# Designing an antibody against glutaredoxin 3

The target is bacterial glutaredoxin 3: MKDIKLYTTRYCGFCNRAKMLLSQLNLEYTDHSVDNDPDLRQEISDSVGGFPTVPMIFIDGQFIGGYTELANLHREGKLTK

The starting antibody Fv is: VH: QVQLVQSGAEVKKPGSSVKVSCKASGGIISKLLLSWVRQAPGQGLEWMGWIILKHNLVNYAQKFQGRVIITADESSNTAYMELNSLKSEDTAVYYCAKDFKYKDPYGTLRSVGAFDIWGQGTMVTVSS VL: DIVLTQTPLSLPVSLGDQASISCRSSQSLVGGDGNTYLHWYLQKPGQSPKLLIYKVSNRFSGVPDRFSGSGSGTDFTLKISRVEAEDLGVYFCSQQHYTPEITFGAGTKLELK

The predicted pose of the binder on its target:
């Protein structure tokens, strides 16, 4: 179905909330931990204009933002359609 | 040094599709952040989207969402931009362009959404 | 989307003149790290654009020092201290700020009087 990718760190409350929301909706996702890969974190952030926080979330390759944007898509009924 | 060579000019009818290619040499296409930018005759530049093949990431400008498909093929070292449901206002030169990377004072390679290498451009004319 | 407004749209000059081109953003481009991702390009007739200045004021490799960029927040300027014939063409500013979206100014044509 949808290809959902998260770029996350440990000890990240919004990362955990994003994963929990996706799991509750039975949506599969790939979690790319960047804790030991600061170059990857910087590369992904740079590609989206220096987006400053984690999680960085992509759906079908398209950047949607972080947890707030994911939650808004859910509230609007757009994640499961 | 990276070079980007694009496919030749095309003439298309309204309602059809076009697929423009961009072949890289002197670098590996899958490692590039590669953008597509168009320019209508006598007009400014308009970003359409980008791809990072190695991460399977592709982002489109909102204006083109649903009409544009950007792909890349590592085996041929070539990226593609397909624009569907063509209209006369899609008449433009289409460029592929590589994101510029610089090394910051800490030695980290950074990109900032600036394009240092451009293809030669592909004219697409949409006329009835 | 962030809109970049360039002024003037046409700038007639004589060779040797100083030239100044403005780019104004609809919102602040200052990042949390203090960086501003605003860039300048020159497009000569029949050619692809060429990068001149990145991150407001950094000259790209091979760009003559008669080109300088300045500004902050929403107001940015490209200056050419002594215009040469090779500098004629259309100048574009561009930006990327906290999104994948990249936008360009409409361009400023630098042309002979």
């Amino acid at each position: 179905m949808k290809d959902i990718k998260l770029y996350t760190t440990r000890y990240c409350g919004f990362c955990n909330r994003a994963k929990m929301l996706l799991s509750q909706l039975n949506l599969e996702y790939t979690d790319h931990s960047v804790d030991n890969d600061p170059d990857l974190r910087q590369e992904i952030s740079d590609s989206v204009g220096g987006f400053p926080t984690v999680p960085m979330i992509f759906i079908d390759g398209q950047f949607i933002g972080g947890y707030t944007e994911l939650a808004n898509l859910h509230r609007e009924g757009k994640l499961t359609k | 040094q990276v070079q980007l060579v694009q496919s030749g000019a095309e003439v298309k009818k309204p309602g059809s599709s076009v697929k423009v290619s961009c072949k890289a040499s002197g670098g590996i296409i899958s490692k590039l952040l590669l953008s597509w930018v168009r320019q209508a005759p006598g007009q400014g530049l308009e970003w359409m989207g980008w791809i990072i093949l190695k991460h399977n990431l592709v982002n489109y400008a909102q204006k083109f969402q649903g009409r544009v498909i950007i792909t890349a093929d590592e085996s041929s070292n070539t990226a593609y931009m397909e624009l569907n449901s063509l209209k006369s206002e899609d008449t433009a030169v289409y460029y592929c362009a590589k994101d510029f990377k610089y090394k910051d004072p800490y030695g980290t390679l950074r990109s900032v959404g600036a394009f240092d290498i451009w293809g030669q451009g592909t004219m697409v004319t949409v006329s009835s | 989307d962030i809109v970049l407004t360039q002024t003037p749209l046409s700038l007639p000059v004589s060779l040797g003149d100083q030239a100044s081109i403005s780019c104004r953003s609809s919102q602040s481009l200052v990042g949390g790290d203090g960086n501003t991702y605003l860039h300048w390009y020159l497009q000569k007739p029949g050619q692809s654009p060429k990068l001149l200045i990145y991150k407001v004021s950094n000259r790209f490799s091979g760009v003559p020092d008669r080109f300088s960029g300045s500004g902050s927040g929403t107001d940015f300027t490209l200056k050419i201290s002594r215009v040469e014939a090779e500098d004629l063409g259309v100048y574009f500013c561009s930006q990327q700020h906290y999104t994948p979206e990249i936008t360009f100014g409409a361009g400023t044509k630098l042309e002979l009087k």

The site spans a target helix (L40 to V48), the loop after it (G49 to P52), and strands carrying K5, Y7, F58, Q62 and F63, with a turn at D60 and G61. Antibody residues are marked HC (heavy chain) or LC (light chain) and numbered sequentially along each chain; unmarked residues are the target's.

All structures and outcomes here are computed, not measured, and real binding may differ. Each variant is built from and compared with the reference, the best design so far.

## CDR-H2 and the target's strands

What does HC N59->I / HC S111->R do to the starting design?

Prediction: Binding is expected to weaken, so the reference stays. In CDR-H2, HC N59 hydrogen-bonds to Q62 and the backbone of G61 and F63. Isoleucine offers only nonpolar contact, and neighboring HC V58 loses its backbone bonds too. A new salt bridge from HC R111 in CDR-H3 to E43 apparently cannot compensate.

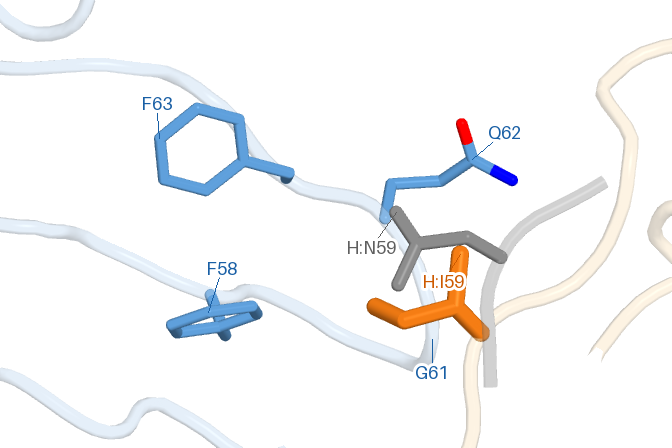
HC N59->I near F58, G61, Q62 and F63, with the old side chain gray, the new one orange and target residues blue. Only one of the repeated predictions is pictured each time, with dashes for its possible hydrogen bonds; the discussion ignores those that don't recur across predictions.

How does HC V58->I / LC Y37->N compare?

Prediction: It comes out ahead and becomes the reference. HC I58 keeps valine's backbone bonds to G61 and Q62. In CDR-L1, LC Y37 has no lasting target contact, and asparagine just grazes G49. These small differences do not explain the gain.

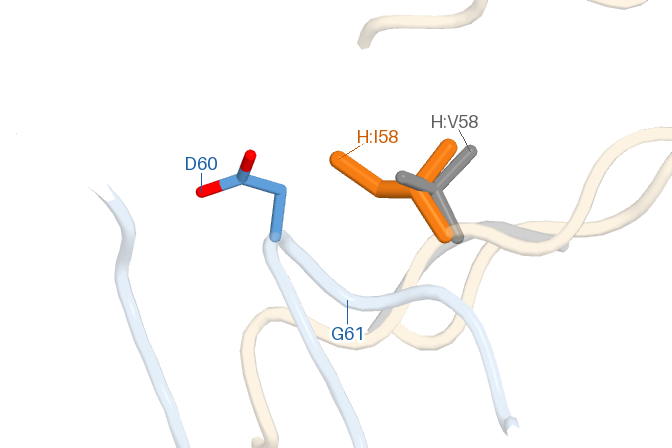
HC V58->I beside D60 and G61.

What about HC I28->S / HC I52->L?

Prediction: The variant is about level and is not kept. HC 28, in CDR-H1, makes no stable contact as either residue. HC 52 trades a faint touch on S47 for one on E43, while HC H55 stops resting against E43. Both edited positions seem peripheral.

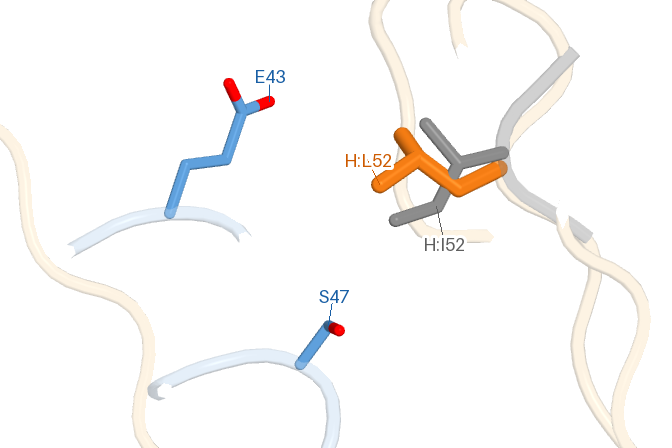
HC I52->L near E43 and S47.

## The CDR3 loops along the helix and its exit

What follows from HC L57->V / HC S111->A / LC Y98->W?

Prediction: Predicted binding is far weaker. Each new residue keeps the old contacts: HC V57 with F58, HC A111 with D46, and LC W98, in CDR-L3, with G49, G50 and P52. However, HC W50 loses its hydrogen bond to the S47 backbone and HC T108 leaves Q42. The swaps may shift the fit, though none can be singled out.

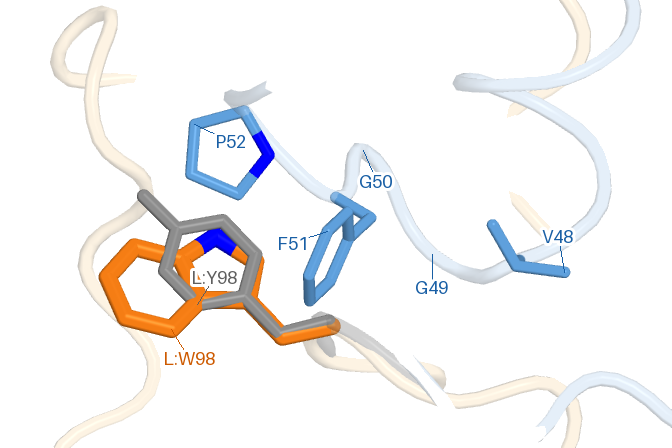
LC Y98->W beside V48, G49, G50, F51 and P52.

How does HC L57->V / HC T108->S / LC Q96->F fare?

Prediction: It scores far below the reference. LC F96 lies against S47, V48 and G49 but cannot make glutamine's hydrogen bond to the S47 backbone. HC S108 loses Q42. HC V57 adds contact with Y7 and I44, yet nearby HC H55 and HC I58 lose backbone bonds to the target. Extra nonpolar contact does not guarantee a better fit.

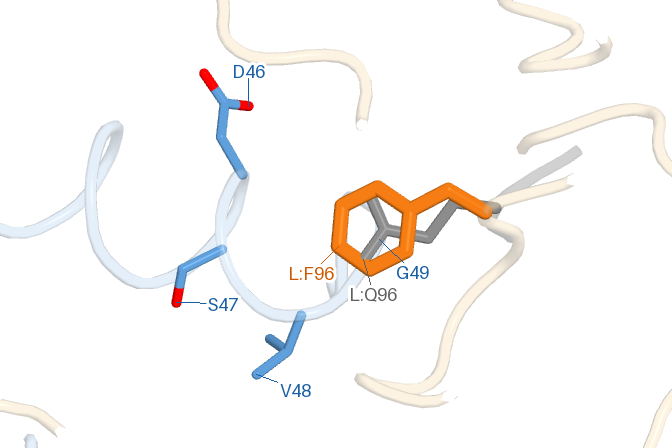
LC Q96->F near D46, S47, V48 and G49.

What happens with HC L109->F / LC T99->I?

Prediction: The pair is expected to hurt badly, and the antibody can no longer be placed reliably on the target. In the reference, HC L109 skims D46 and LC T99 forms backbone bonds with V48 and G49. Larger side chains might disturb either loop, but there are no trustworthy new contacts to check.

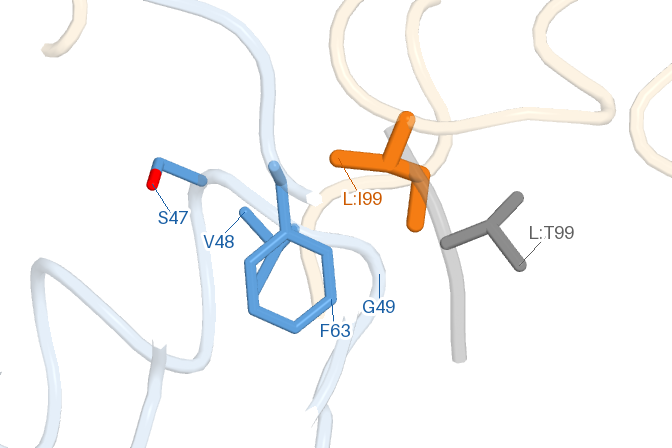
LC T99->I with S47, V48, G49 and F63.

And HC R110->Y / HC S111->E?

Prediction: This variant falls far behind. Tyrosine keeps arginine's contact with Q42 but loses the salt bridge to D46. HC E111 retains the backbone bond to D46 while placing negative charge near E43. Both swaps plausibly suit this acidic helix poorly.

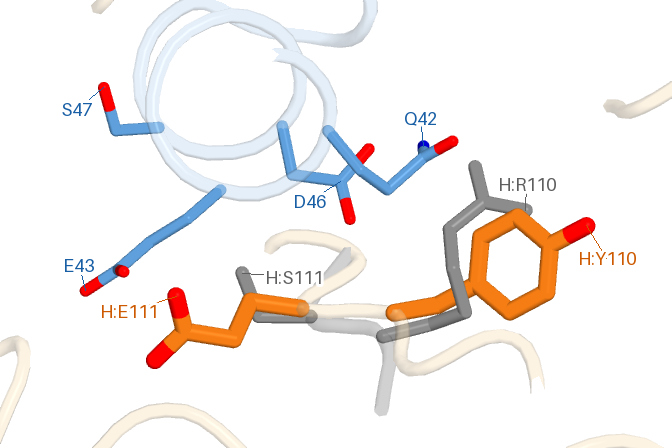
HC R110->Y / HC S111->E facing Q42, E43, D46 and S47.

Where does HC S111->I / LC Q96->L / LC P100->G land?

Prediction: Predicted binding is stronger, making this the new reference. HC I111 replaces a backbone bond to D46 with packing along E43, D46 and S47. LC L96 gives up the bond to S47 and rests against V48 and G49, while LC G100 withdraws from proline's close contact with V48 and F63.

CDR-H2 also resettles, gaining contacts with L40, Y7 and F58 and losing backbone bonds from HC H55 and HC I58. Better nonpolar fit may outweigh the lost bonds, but the credit belongs to the swaps together.

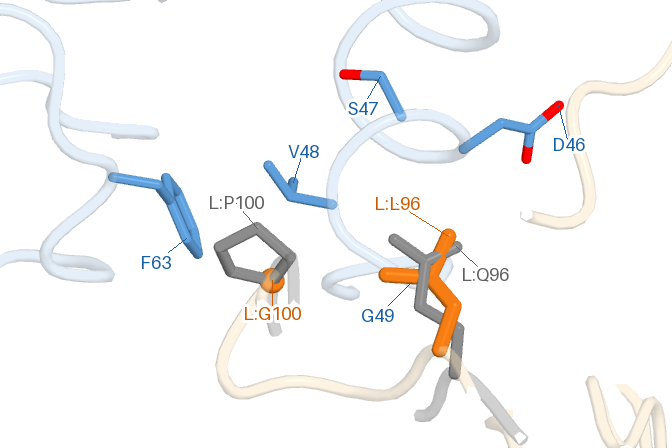
LC Q96->L / LC P100->G near D46, S47, V48, G49 and F63.

## Where the helix meets the strands

What is the effect of HC I52->K / HC L57->Q / HC N59->R?

Prediction: The variant scores far lower. HC K52 gains a salt bridge to E43, but HC K54 and HC K101 lose theirs. HC Q57 hydrogen-bonds to Y7 and leaves F58. HC R59 reaches V48 and F63, giving up asparagine's F58 contact and bond to the F63 backbone. Long polar side chains probably suit this greasy patch poorly.

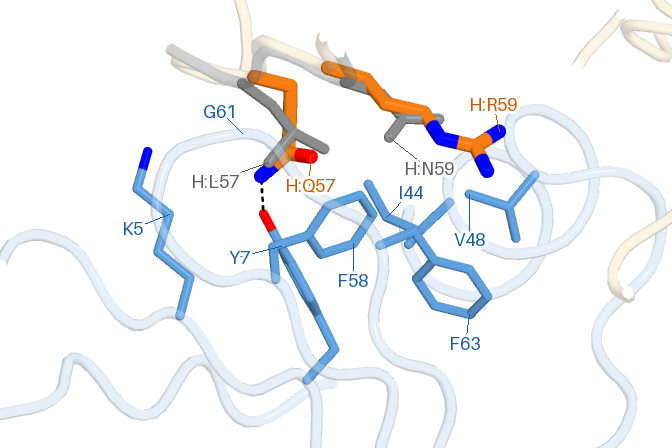
HC L57->Q / HC N59->R among K5, Y7, I44, V48, F58, G61 and F63.

What does HC I58->V / HC I111->T change?

Prediction: The outcome is essentially a tie, and the reference stays. Restored HC V58 sits against G61, which isoleucine only brushes. HC T111 keeps contact with D46 but not E43 or S47, and HC K101 loses its bridge to E43. Threonine seems tolerable, at least in this pairing.

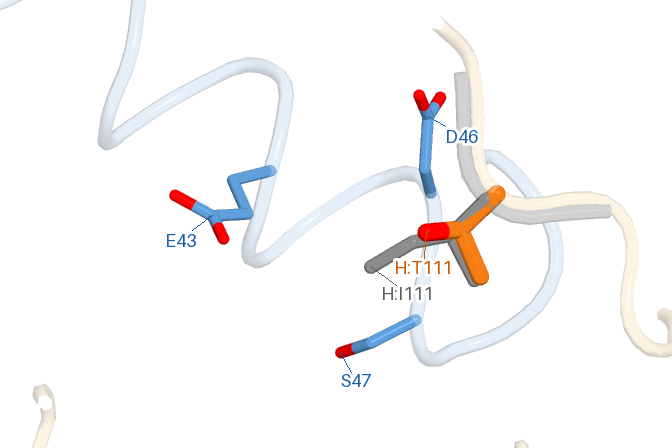
HC I111->T beside E43, D46 and S47.

How about HC I111->T / LC H97->F / LC G100->P?

Prediction: It comes out behind. HC T111 exchanges helix packing for a backbone bond to D46, and LC F97, like histidine, hardly meets the target. LC P100 regains V48 and F63, while CDR-H2 reverts toward its earlier arrangement, losing L40, Y7 and some F58 contact. This hints that glycine at LC 100 supports the newer fit.

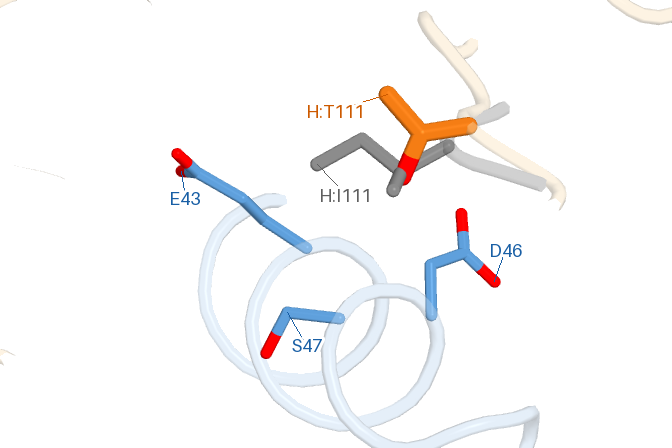
HC I111->T near E43, D46 and S47.

What results from HC R110->Y / LC H97->A?

Prediction: Binding is expected to be much weaker. Tyrosine again keeps Q42 and forfeits the salt bridge to D46, which now lies near the like-charged LC D33. LC A97 remains at the fringe of V48 and G49, and LC Y98 loses G50. The repeated drop suggests that HC R110's charge matters, though it never changes alone.

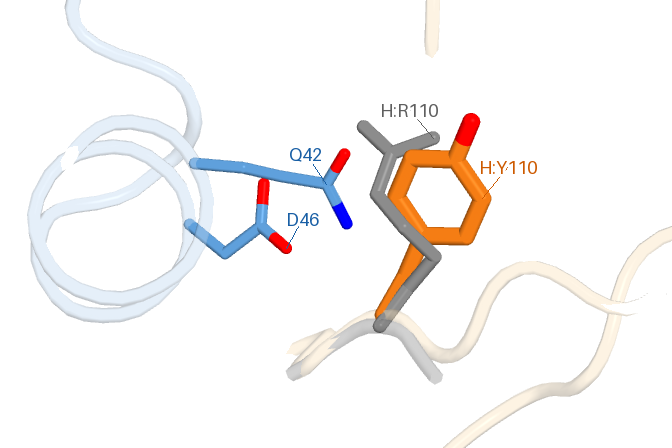
HC R110->Y facing Q42 and D46.

How does HC L57->F / LC E101->D perform?

Prediction: It scores well below the reference, a large loss. HC F57 keeps F58 but trades Y7 for I44, and the shorter LC D101 loses a faint contact with Q62. HC L33 and HC W50 lose interactions with S47, and HC K54 its bridge to E43. The bulky ring may displace the heavy chain along the helix.

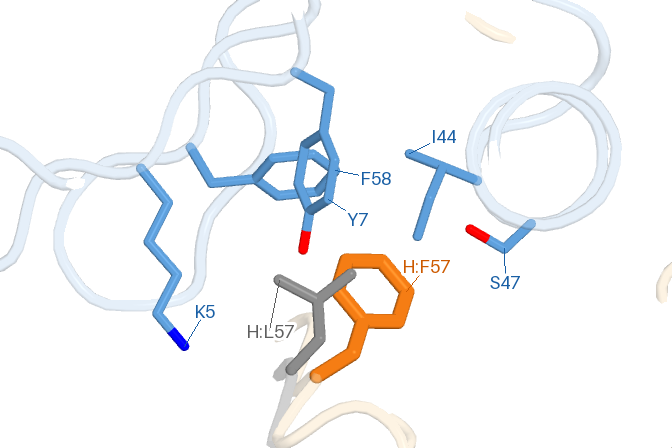
HC L57->F among K5, Y7, I44, S47 and F58.

## The helix end and the glycine loop

What comes of HC N56->G / HC I111->T / LC H97->E?

Prediction: The combination is expected to hurt. HC G56 preserves the backbone bond to K5, and HC T111 again trades packing for a bond to D46. LC E97 still only skirts V48 and G49, but LC Y98 loses its packing against G49 and LC D33 nears D46. Since threonine was tolerated earlier, suspicion leans toward the other swaps.

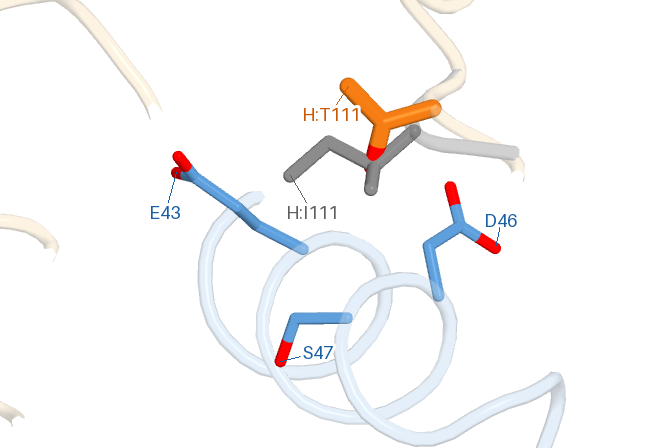
HC I111->T alongside E43, D46 and S47.

What does LC L96->I / LC T99->I / LC G100->W bring?

Prediction: Predicted binding drops sharply. LC I96 keeps leucine's contacts with V48 and G49. LC I99 loses threonine's light touch on F63, LC W100 merely grazes V48 despite its size, and HC I111 leaves S47. The added bulk finds no new packing and may distort CDR-L3.

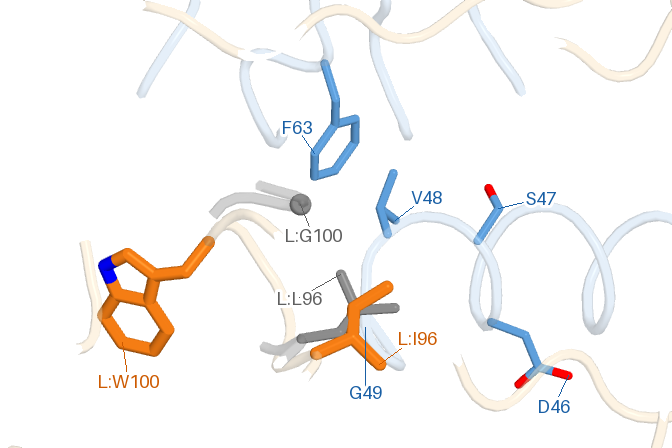
LC L96->I / LC G100->W near D46, S47, V48, G49 and F63.

## What this target wants

The best design carries HC V58->I / HC S111->I / LC Y37->N / LC Q96->L / LC P100->G. It scores far above the start, with a confidently modelled interface.

Its sequence is: VH: QVQLVQSGAEVKKPGSSVKVSCKASGGIISKLLLSWVRQAPGQGLEWMGWIILKHNLINYAQKFQGRVIITADESSNTAYMELNSLKSEDTAVYYCAKDFKYKDPYGTLRIVGAFDIWGQGTMVTVSS VL: DIVLTQTPLSLPVSLGDQASISCRSSQSLVGGDGNTNLHWYLQKPGQSPKLLIYKVSNRFSGVPDRFSGSGSGTDFTLKISRVEAEDLGVYFCSQLHYTGEITFGAGTKLELK

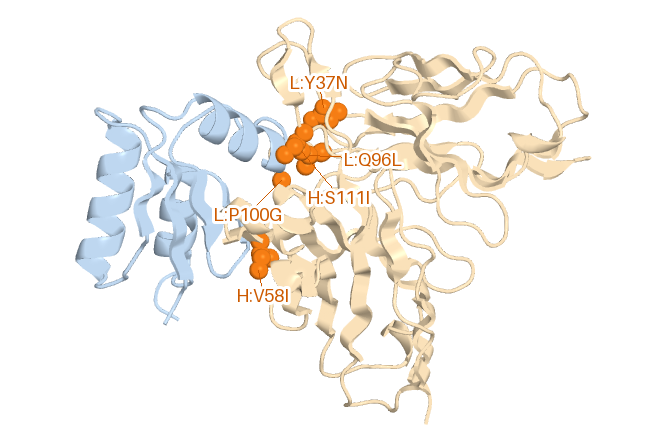
The final complex, with the target pale blue, the antibody pale orange and side chains that differ from the start as orange spheres.

Along the helix, the predictions favor positive charge: HC R110 at D46, and HC K54 and HC K101 at E43. HC L33 and HC W50 hold S47, and isoleucine, or possibly threonine, suits HC 111.

On the strands, they favor HC L57 against Y7 and F58, with HC N59 bonding to the F63 backbone. At the glycine loop, they favor LC L96 together with LC G100, and LC Y98 lying across G49 to P52.

The predictions argue against acidic residues near E43 and D46, losing HC R110, and adding bulk at LC 99 or LC 100. Every variant replacing HC L57, HC N59 or LC H97 also falls behind. Because swaps always come in groups, these preferences for individual positions remain inferences.